Designing an antibody Fv against a DUF5675 domain-containing protein

The target is a DUF5675 domain-containing protein: MKSFKLLRVSYIYDGTFGVLLDENTPFCLTLERPWLNNEVGKSCIPTGIYICRRVKSPKFGITFEVTDVHGRTHILFHKGNLKDDSHGCIILGEQYEPLNGQNGVLSSGKAFTEFMSRLEGINTLRLTITEV

The starting Fv, with each chain numbered sequentially, is: VH: QVQLVQSGAEVKKPGASVKVSCKASGYTSTKGDTNWMRQAPGQGLEWMGWINPYGDETKYADKFQGRVTFTLDTSISTAYMELSRLRSDDTAVYYCARSGRFKNWLRYWGQGTLVTVSS VL: DVVMTQSPLSLPVTLGQPASISCRSSQSSLNSNGNIYVHWYLQKPGQSPQLLIYKTSNRASGVPDRFSGSGSGTDFTLKISRVEAEDVGVYYCMQGFNGRYTFGQGTKLEIK

Predicted complex (target, then binder):
Amino acid sequence: MKSFKLLRVSYIYDGTFGVLLDENTPFCLTLERPWLNNEVGKSCIPTGIYICRRVKSPKFGITFEVTDVHGRTHILFHKGNLKDDSHGCIILGEQYEPLNGQNGVLSSGKAFTEFMSRLEGINTLRLTITEV
Amino acid sequence: QVQLVQSGAEVKKPGASVKVSCKASGYTSTKGDTNWMRQAPGQGLEWMGWINPYGDETKYADKFQGRVTFTLDTSISTAYMELSRLRSDDTAVYYCARSGRFKNWLRYWGQGTLVTVSS
Amino acid sequence: DVVMTQSPLSLPVTLGQPASISCRSSQSSLNSNGNIYVHWYLQKPGQSPQLLIYKTSNRASGVPDRFSGSGSGTDFTLKISRVEAEDVGVYYCMQGFNGRYTFGQGTKLEIK
Repeated sequence: MKSFKLLRVSYIYDGTFGVLLDENTPFCLTLERPWLNNEVGKSCIPTGIYICRRVKSPKFGITFEVTDVHGRTHILFHKGNLKDDSHGCIILGEQYEPLNGQNGVLSSGKAFTEFMSRLEGINTLRLTITEV
Repeated sequence: QVQLVQSGAEVKKPGASVKVSCKASGYTSTKGDTNWMRQAPGQGLEWMGWINPYGDETKYADKFQGRVTFTLDTSISTAYMELSRLRSDDTAVYYCARSGRFKNWLRYWGQGTLVTVSS
Repeated sequence: DVVMTQSPLSLPVTLGQPASISCRSSQSSLNSNGNIYVHWYLQKPGQSPQLLIYKTSNRASGVPDRFSGSGSGTDFTLKISRVEAEDVGVYYCMQGFNGRYTFGQGTKLEIK
């Protein structure tokens, strides 16, 4: 089974910032909302091991959904720049940058394309979310 | 090891306020949310809410909304719970506990603080 | 809101015998992929609560292997394979949901 790791490295007001790895090789950055006790719509999801499945989202098109998240649904990988561009999903980017005084990510379209290209022909992904 | 040490017991009159402290120490003592619970004499545990270290975000249980305030002083790794307009049925042992970052269970607990509200 | 219901509320047990405590959540999974997890705590006499089991079946560090947890859906069980004198106290189940925690009423375990 294809396996990615999400390593969360910074936990601040503007979000949870991390690195996405193809096994042990980093290939893009992540931005999630802060940890707010798994609150629906407001919090990033718990650490752990997840199965992700290829899905078609009405809002975001073809992507992957993180499944079996306690008390959560529709946790997707998608494009965005700032924590408030999602309701608990995983935003992908290539670079950390301040945006109007708020820390975010840039080049989300490029990062998302790279993410999907690594998953070409794959319908199921194991995602391990950890922290430093 | 994370250790949580709470302030000492308090005796208060109805209508007063109480402020209980919870000092954390140990490796990565600033990680995770601080949760507050209380336990009335002979009763079970009741969750009051949490405060996180990310910009003073708080969540209060509906029962305590408007009477309780959580604050955090990260420079001394100390969380505070202030309960106002005390009533006799607020007599309880008050606990702080830490959930690990990104986790939904309470790994470390303080020793408890008895607050007695009597005339 | 979620309600956690424990059974029994009082559990007298003969030393060395097994014990079983049930916990039921009023909150069902809202999606086909959702798992509901319950956590178990022991409050020994005169002490603060301590974590025993997290995520339904995982023992916390230092917890003896005579403690085990199981369950699925809305029904969860804590088992003690052979009760020892040090196991006396009140057992609580707890669930986190949507940024809130809810405790069960507690089960007082006593030696007969």

All structures and effects on binding here come from computational predictions, and none is measured.

The first candidate combines H:E57Y and L:N31Y (H: and L: mark the binder's heavy and light chains; target residues have no prefix). It underperforms in silico, so the starting design remains the baseline, our best so far. H:Tyr57 still lies against Leu36 and adds hydrogen bonds to Glu39 and Lys42, but L:Tyr31 loses the bond that asparagine makes to the Arg72 backbone. Heavy-chain packing against Tyr11, Trp35 and Pro46 also thins. Either edit could be responsible.

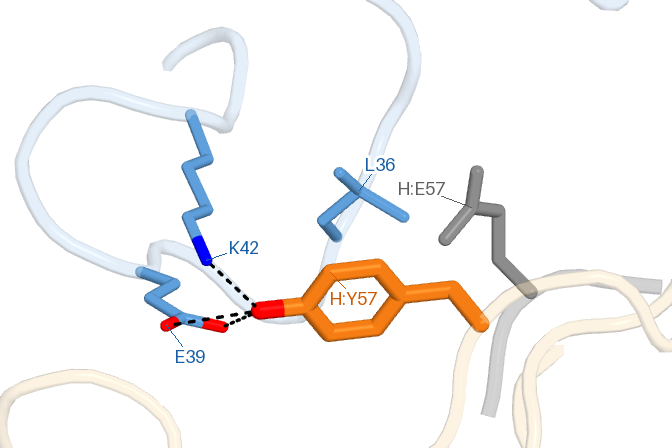
H:E57Y beside target Leu36, Glu39 and Lys42, with the old side chain gray, the new one orange and the target's residues blue. Only one of the repeated predictions is pictured each time, with dashes for its possible hydrogen bonds; a bond that most other predictions lack is treated as absent in the text.

Next come H:F102D and L:N33R, which are predicted to destabilize the complex severely and are dropped. In the baseline, H:Phe102 of CDR-H3 nestles among Arg8, Tyr11, Thr16, Trp35, Cys44, Pro46, Thr47 and Glu131, while L:Asn33 touches Asp68. The variant cannot be placed reliably, so we can only infer that a short, charged aspartate fills this pocket poorly and may repel Glu131.

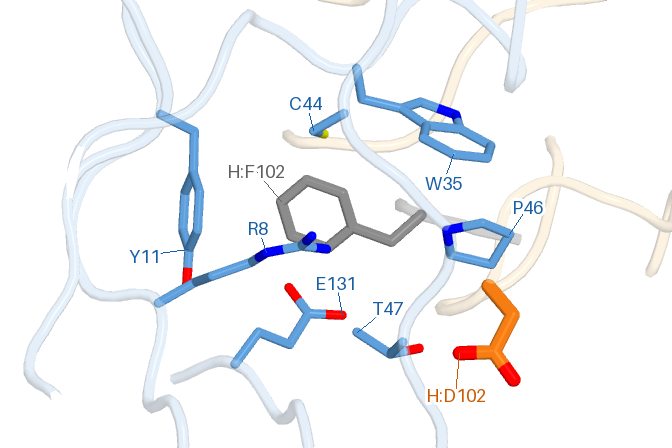
H:F102D, overlaid on the baseline pose, among target residues including Tyr11, Trp35 and Glu131.

With H:K31E and H:F102Y, the candidate underperforms heavily in silico and is set aside. No dependable pose emerges. Tyrosine adds only a hydroxyl, but a snug pocket may lack room for it. The other edit puts a negative charge where H:Lys31 grazes Glu131, which offers a second possible cause.

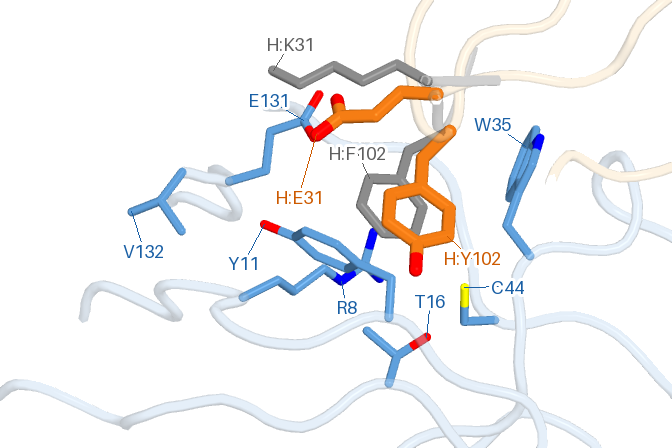
H:F102Y and H:K31E, overlaid on the baseline pose, near target Tyr11, Trp35, Glu131 and Val132.

Pairing H:D33N with H:E57Y gives a candidate that outperforms the baseline in silico and replaces it. In CDR-H2, H:Tyr57 reaches beyond Leu36 to Tyr13 and Pro34, surfaces that plausibly suit a ring better than a carboxylate. H:Asn33 in CDR-H1 sheds a charge while still only brushing Trp35 and Asn37. The gain comes despite lost CDR-H3 hydrogen bonds to Thr47 and Asn37. Notice that H:E57Y has now appeared in both a loss and a gain, so its partner edit matters.

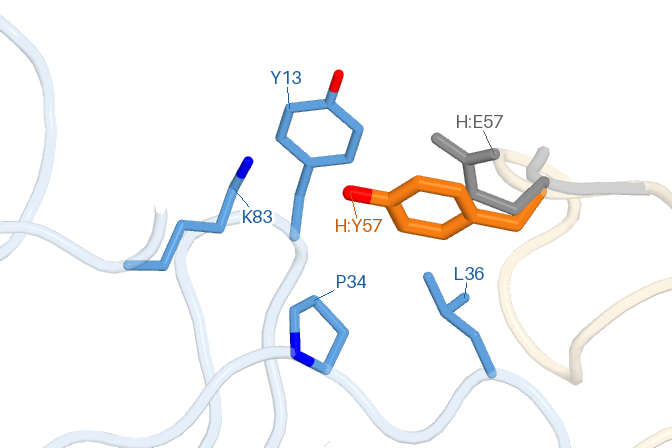
H:E57Y with target Tyr13, Pro34, Leu36 and Lys83.

H:K103M together with L:N35L leaves predicted stability about the same, and neither is kept. Methionine gives up the hydrogen bond from H:Lys103 to Thr47. In CDR-L1, L:Leu35 rests against Asp68 and His70, replacing a backbone hydrogen bond to His70. The new packing may offset the lost bonds, or those bonds may contribute little.

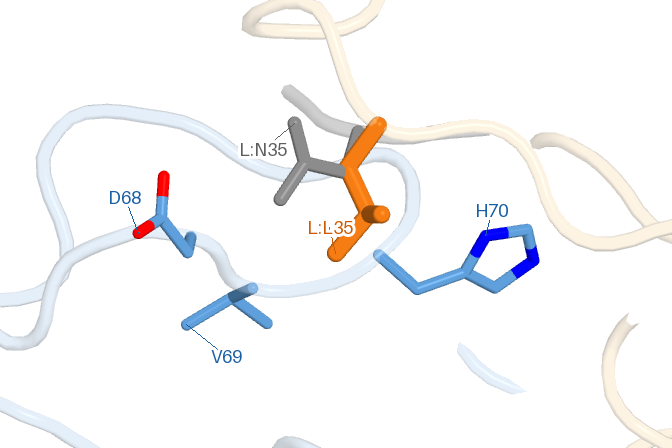
L:N35L alongside target Asp68, Val69 and His70.

The following candidate carries H:Y57W and H:F102W. It underperforms by a wide margin in silico, and the baseline stands. H:Trp57 retains Leu36 but loses Tyr13 and Pro34. H:Trp102 keeps the phenylalanine's neighbors and even donates a hydrogen bond to Glu131. Touching the same residues does not guarantee an equally good fit, however, and the larger ring may strain the pocket.

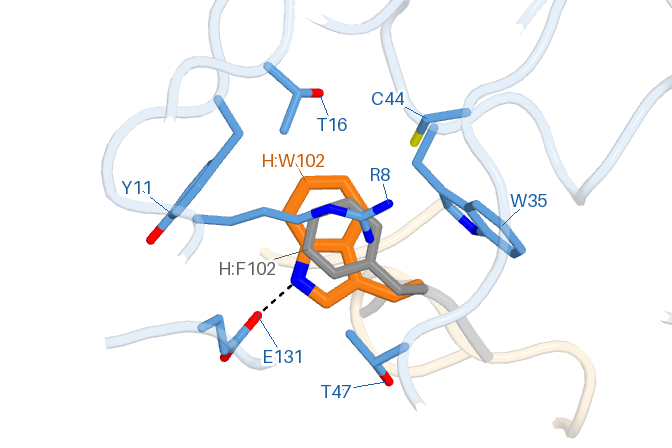
H:F102W surrounded by target residues including Arg8, Tyr11, Trp35 and Glu131.

Now consider H:Y54N with L:G96L. The pair is predicted to stabilize the complex, and both edits enter the baseline. L:Leu96 in CDR-L3 preserves the backbone hydrogen bond to His70 and packs against Asn37, using a side chain that glycine lacks. H:Asn54 loses the tyrosine's bond to the Tyr11 backbone. Elsewhere, H:Asn33 now bonds to Asn37, and H:Tyr57 trades its Tyr13 contact for a bond to Glu39. A closer fit around Asn37 may explain the gain, although the two edits are not separated here.

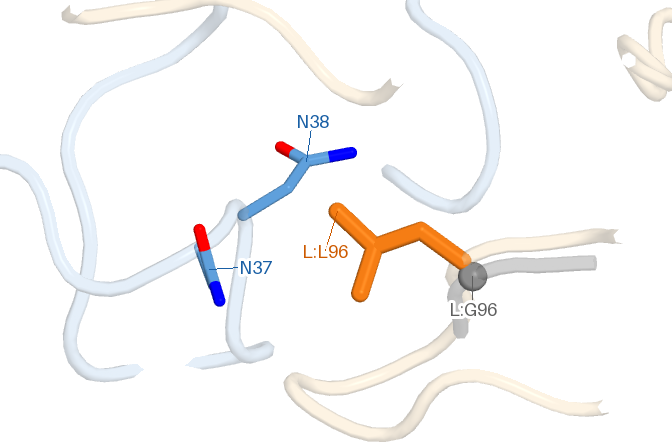
L:G96L next to target Asn37 and Asn38.

Combining H:F102W with L:N33D is predicted to destabilize the complex, so neither carries forward. Tryptophan again occupies the pocket and bonds to Glu131, but it lacks the backbone hydrogen bond to Thr47 that H:Phe102 makes in the current baseline. L:Asp33 loses the asparagine's bond to the Arg72 backbone and its contact with Thr73, and it brings a negative charge near Asp68. Every replacement of H:Phe102 so far accompanies a loss, which is suggestive even though each comes with a second edit.

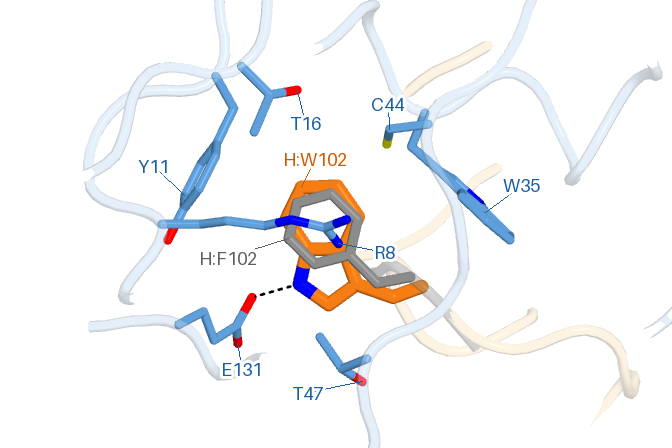
H:F102W amid target residues including Tyr11, Trp35, Thr47 and Glu131.

The light-chain edits L:Y37I and L:G99Y sharply underperform in silico and are discarded. In the baseline, L:Tyr37 lies against His70, and L:Gly99 pairs backbone to backbone with Asn37. The variant's pose is too uncertain to interpret. Isoleucine may be a poor substitute for the ring beside His70, or tyrosine may crowd a close approach that glycine allows.

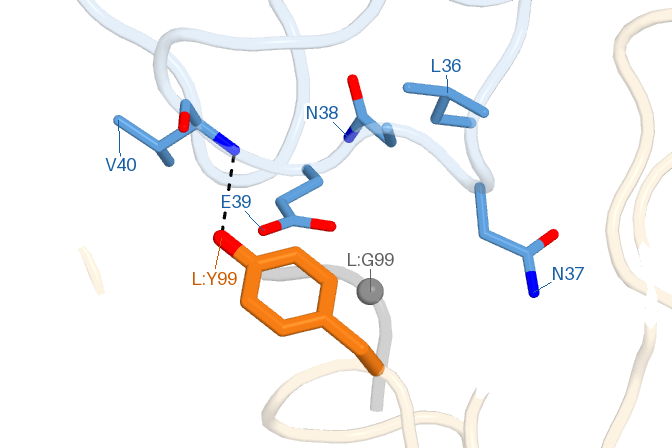
L:G99Y by the target stretch from Leu36 to Val40.

A single edit, H:N104I, outperforms the baseline in silico and is adopted. H:Asn104 in CDR-H3 only skims Trp35, Asn38, Pro46 and His70, whereas isoleucine settles against Trp35, Pro46 and His70. H:Asn33 also gains packing against Asn37. Here the credit belongs to one edit, and the likely reason is that a branched, nonpolar side chain complements these rings better than a polar amide does.

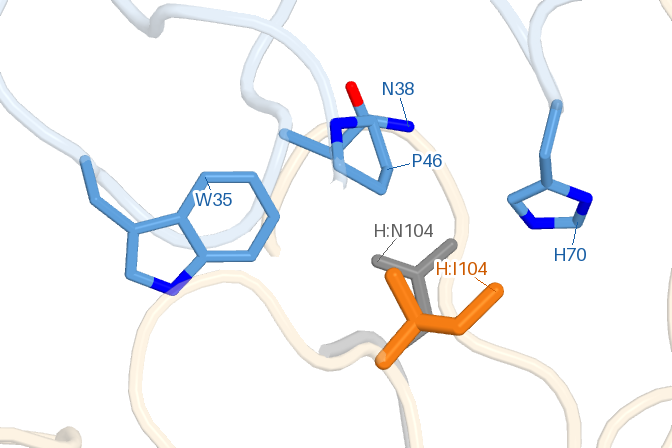
H:N104I among target Trp35, Asn38, Pro46 and His70.

Taken together, H:I104P and L:L96G are predicted to destabilize the complex, so isoleucine and leucine stay. Proline keeps Trp35 but no longer reaches Pro46 or His70, and the return to glycine removes the leucine's packing against Asn37. L:Gly99 and L:Tyr101 gain hydrogen bonds to Asn37, while H:Asn33 loses its hold there. The result fits the idea that nonpolar bulk is useful at these sites.

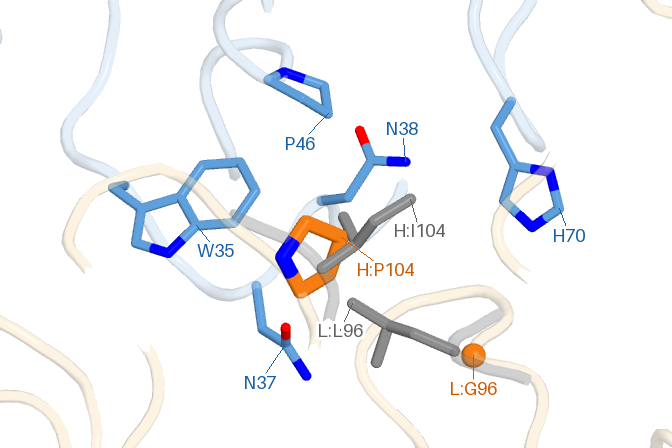
H:I104P and L:L96G with target Trp35, Asn37, Asn38, Pro46 and His70.

On its own, L:Y101R underperforms in silico and is not retained. Arginine forms a hydrogen bond to Asn37, which L:Tyr101 of CDR-L3 scarcely contacts in the baseline. Yet H:Asn33 loses both its bond and its packing there, and H:Tyr57 shifts from Glu39 toward Tyr13. The new bond seems to displace existing interactions, and accommodating a charge in this crowded region may carry its own cost.

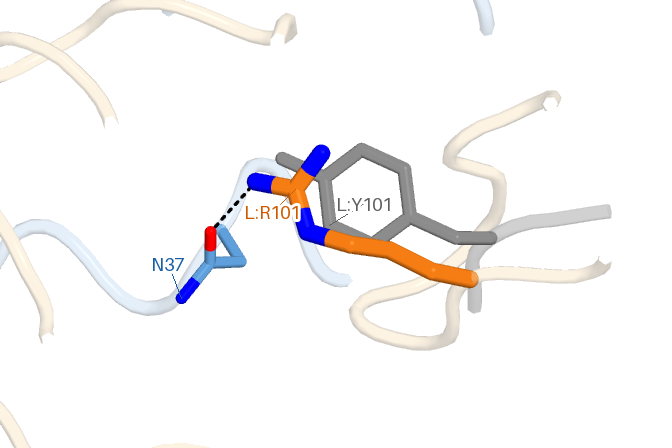
L:Y101R near target Asn37.

For H:S99Q with L:L96Y, the prediction is a destabilized complex, and the baseline is unchanged. H:Gln99 bonds to Asn37, which serine hardly reaches. L:Tyr96 bonds to the Asn37 backbone but gives up the backbone bond to His70. Packing also disappears between H:Trp50 and Leu36, H:Ile104 and Pro46, and H:Asn33 and Asn37. Larger side chains may be gaining polar contacts by pushing their neighbors out of place.

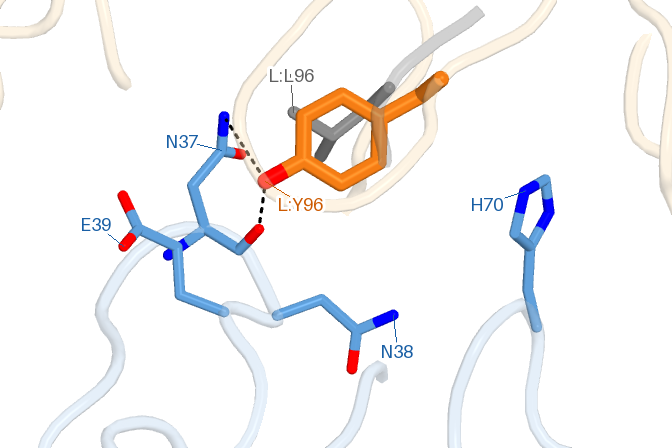
L:L96Y beside target Asn37, Asn38, Glu39 and His70.

A candidate bearing H:K59S and H:K103N performs about as well as the baseline in silico and is not adopted. It loses the salt bridge from H:Lys59 to Glu39 and the hydrogen bond from H:Lys103 to Thr47. New heavy-chain bonds to Asn37 and to the backbones of Tyr11 and Tyr13 may compensate. Alternatively, these lysines may add little, since water competes well for charged groups.

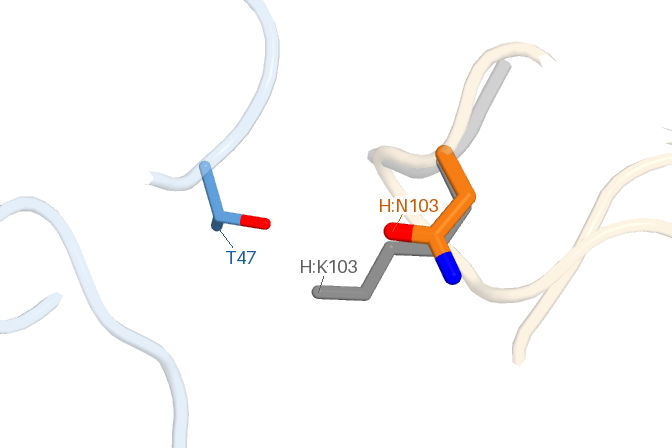
H:K103N next to target Thr47.

Introducing H:N33T and L:I36S makes no appreciable difference to predicted stability, and the baseline is kept. H:Thr33 packs against Asn37 and hydrogen-bonds to it, as asparagine does, while L:Ser36 remains as marginal to His70 as isoleucine. Either small polar residue appears able to serve at heavy-chain position 33.

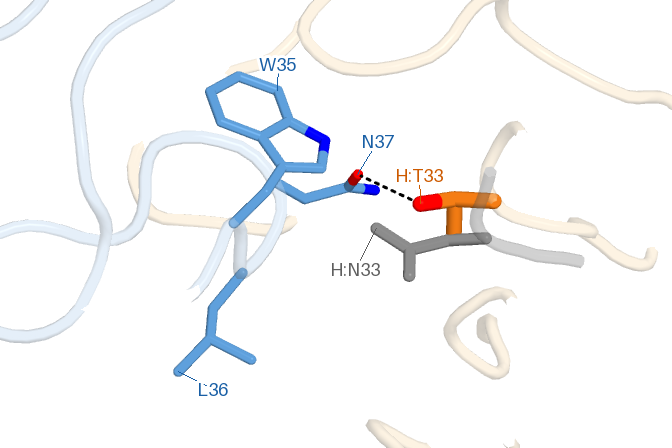
H:N33T with target Trp35, Leu36 and Asn37.

The best design overall carries H:D33N, H:Y54N, H:E57Y, H:N104I and L:G96L. It far outperforms the starting Fv in silico, and its interface is confidently modelled. Its sequence is: VH: QVQLVQSGAEVKKPGASVKVSCKASGYTSTKGNTNWMRQAPGQGLEWMGWINPNGDYTKYADKFQGRVTFTLDTSISTAYMELSRLRSDDTAVYYCARSGRFKIWLRYWGQGTLVTVSS VL: DVVMTQSPLSLPVTLGQPASISCRSSQSSLNSNGNIYVHWYLQKPGQSPQLLIYKTSNRASGVPDRFSGSGSGTDFTLKISRVEAEDVGVYYCMQLFNGRYTFGQGTKLEIK

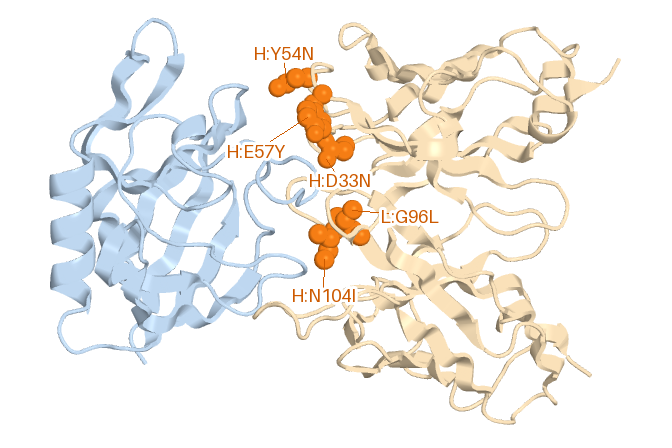
The whole final complex, with the target pale blue, the binder pale orange and the side chains that differ from the start as orange spheres.

For this target, the predictions favor a nonpolar anchor in CDR-H3: phenylalanine at H:102 in the pocket around Tyr11, Trp35 and Cys44, and isoleucine at H:104 against Trp35, Pro46 and His70. Nearby, H:Arg101 forms a salt bridge with Glu131, although no edit tests it. Along the target loop from Leu36 to Glu39, the favored combination is tyrosine at H:57, leucine at L:96 and a small, neutral, polar residue at H:33, beside the unchanged H:Trp50. The predictions also favor keeping the ring of L:Tyr37 against His70 and L:Gly99 close to the Asn37 backbone. Apart from H:Ile104, these preferences rest on paired edits.

The lysines at H:59 and H:103, along with L:Asn35 and L:Ile36, appear more tolerant of change. The predictions argue against charge or extra bulk at H:102, arginine at L:101, and larger side chains that win a hydrogen bond to Asn37 at the expense of the packing around it.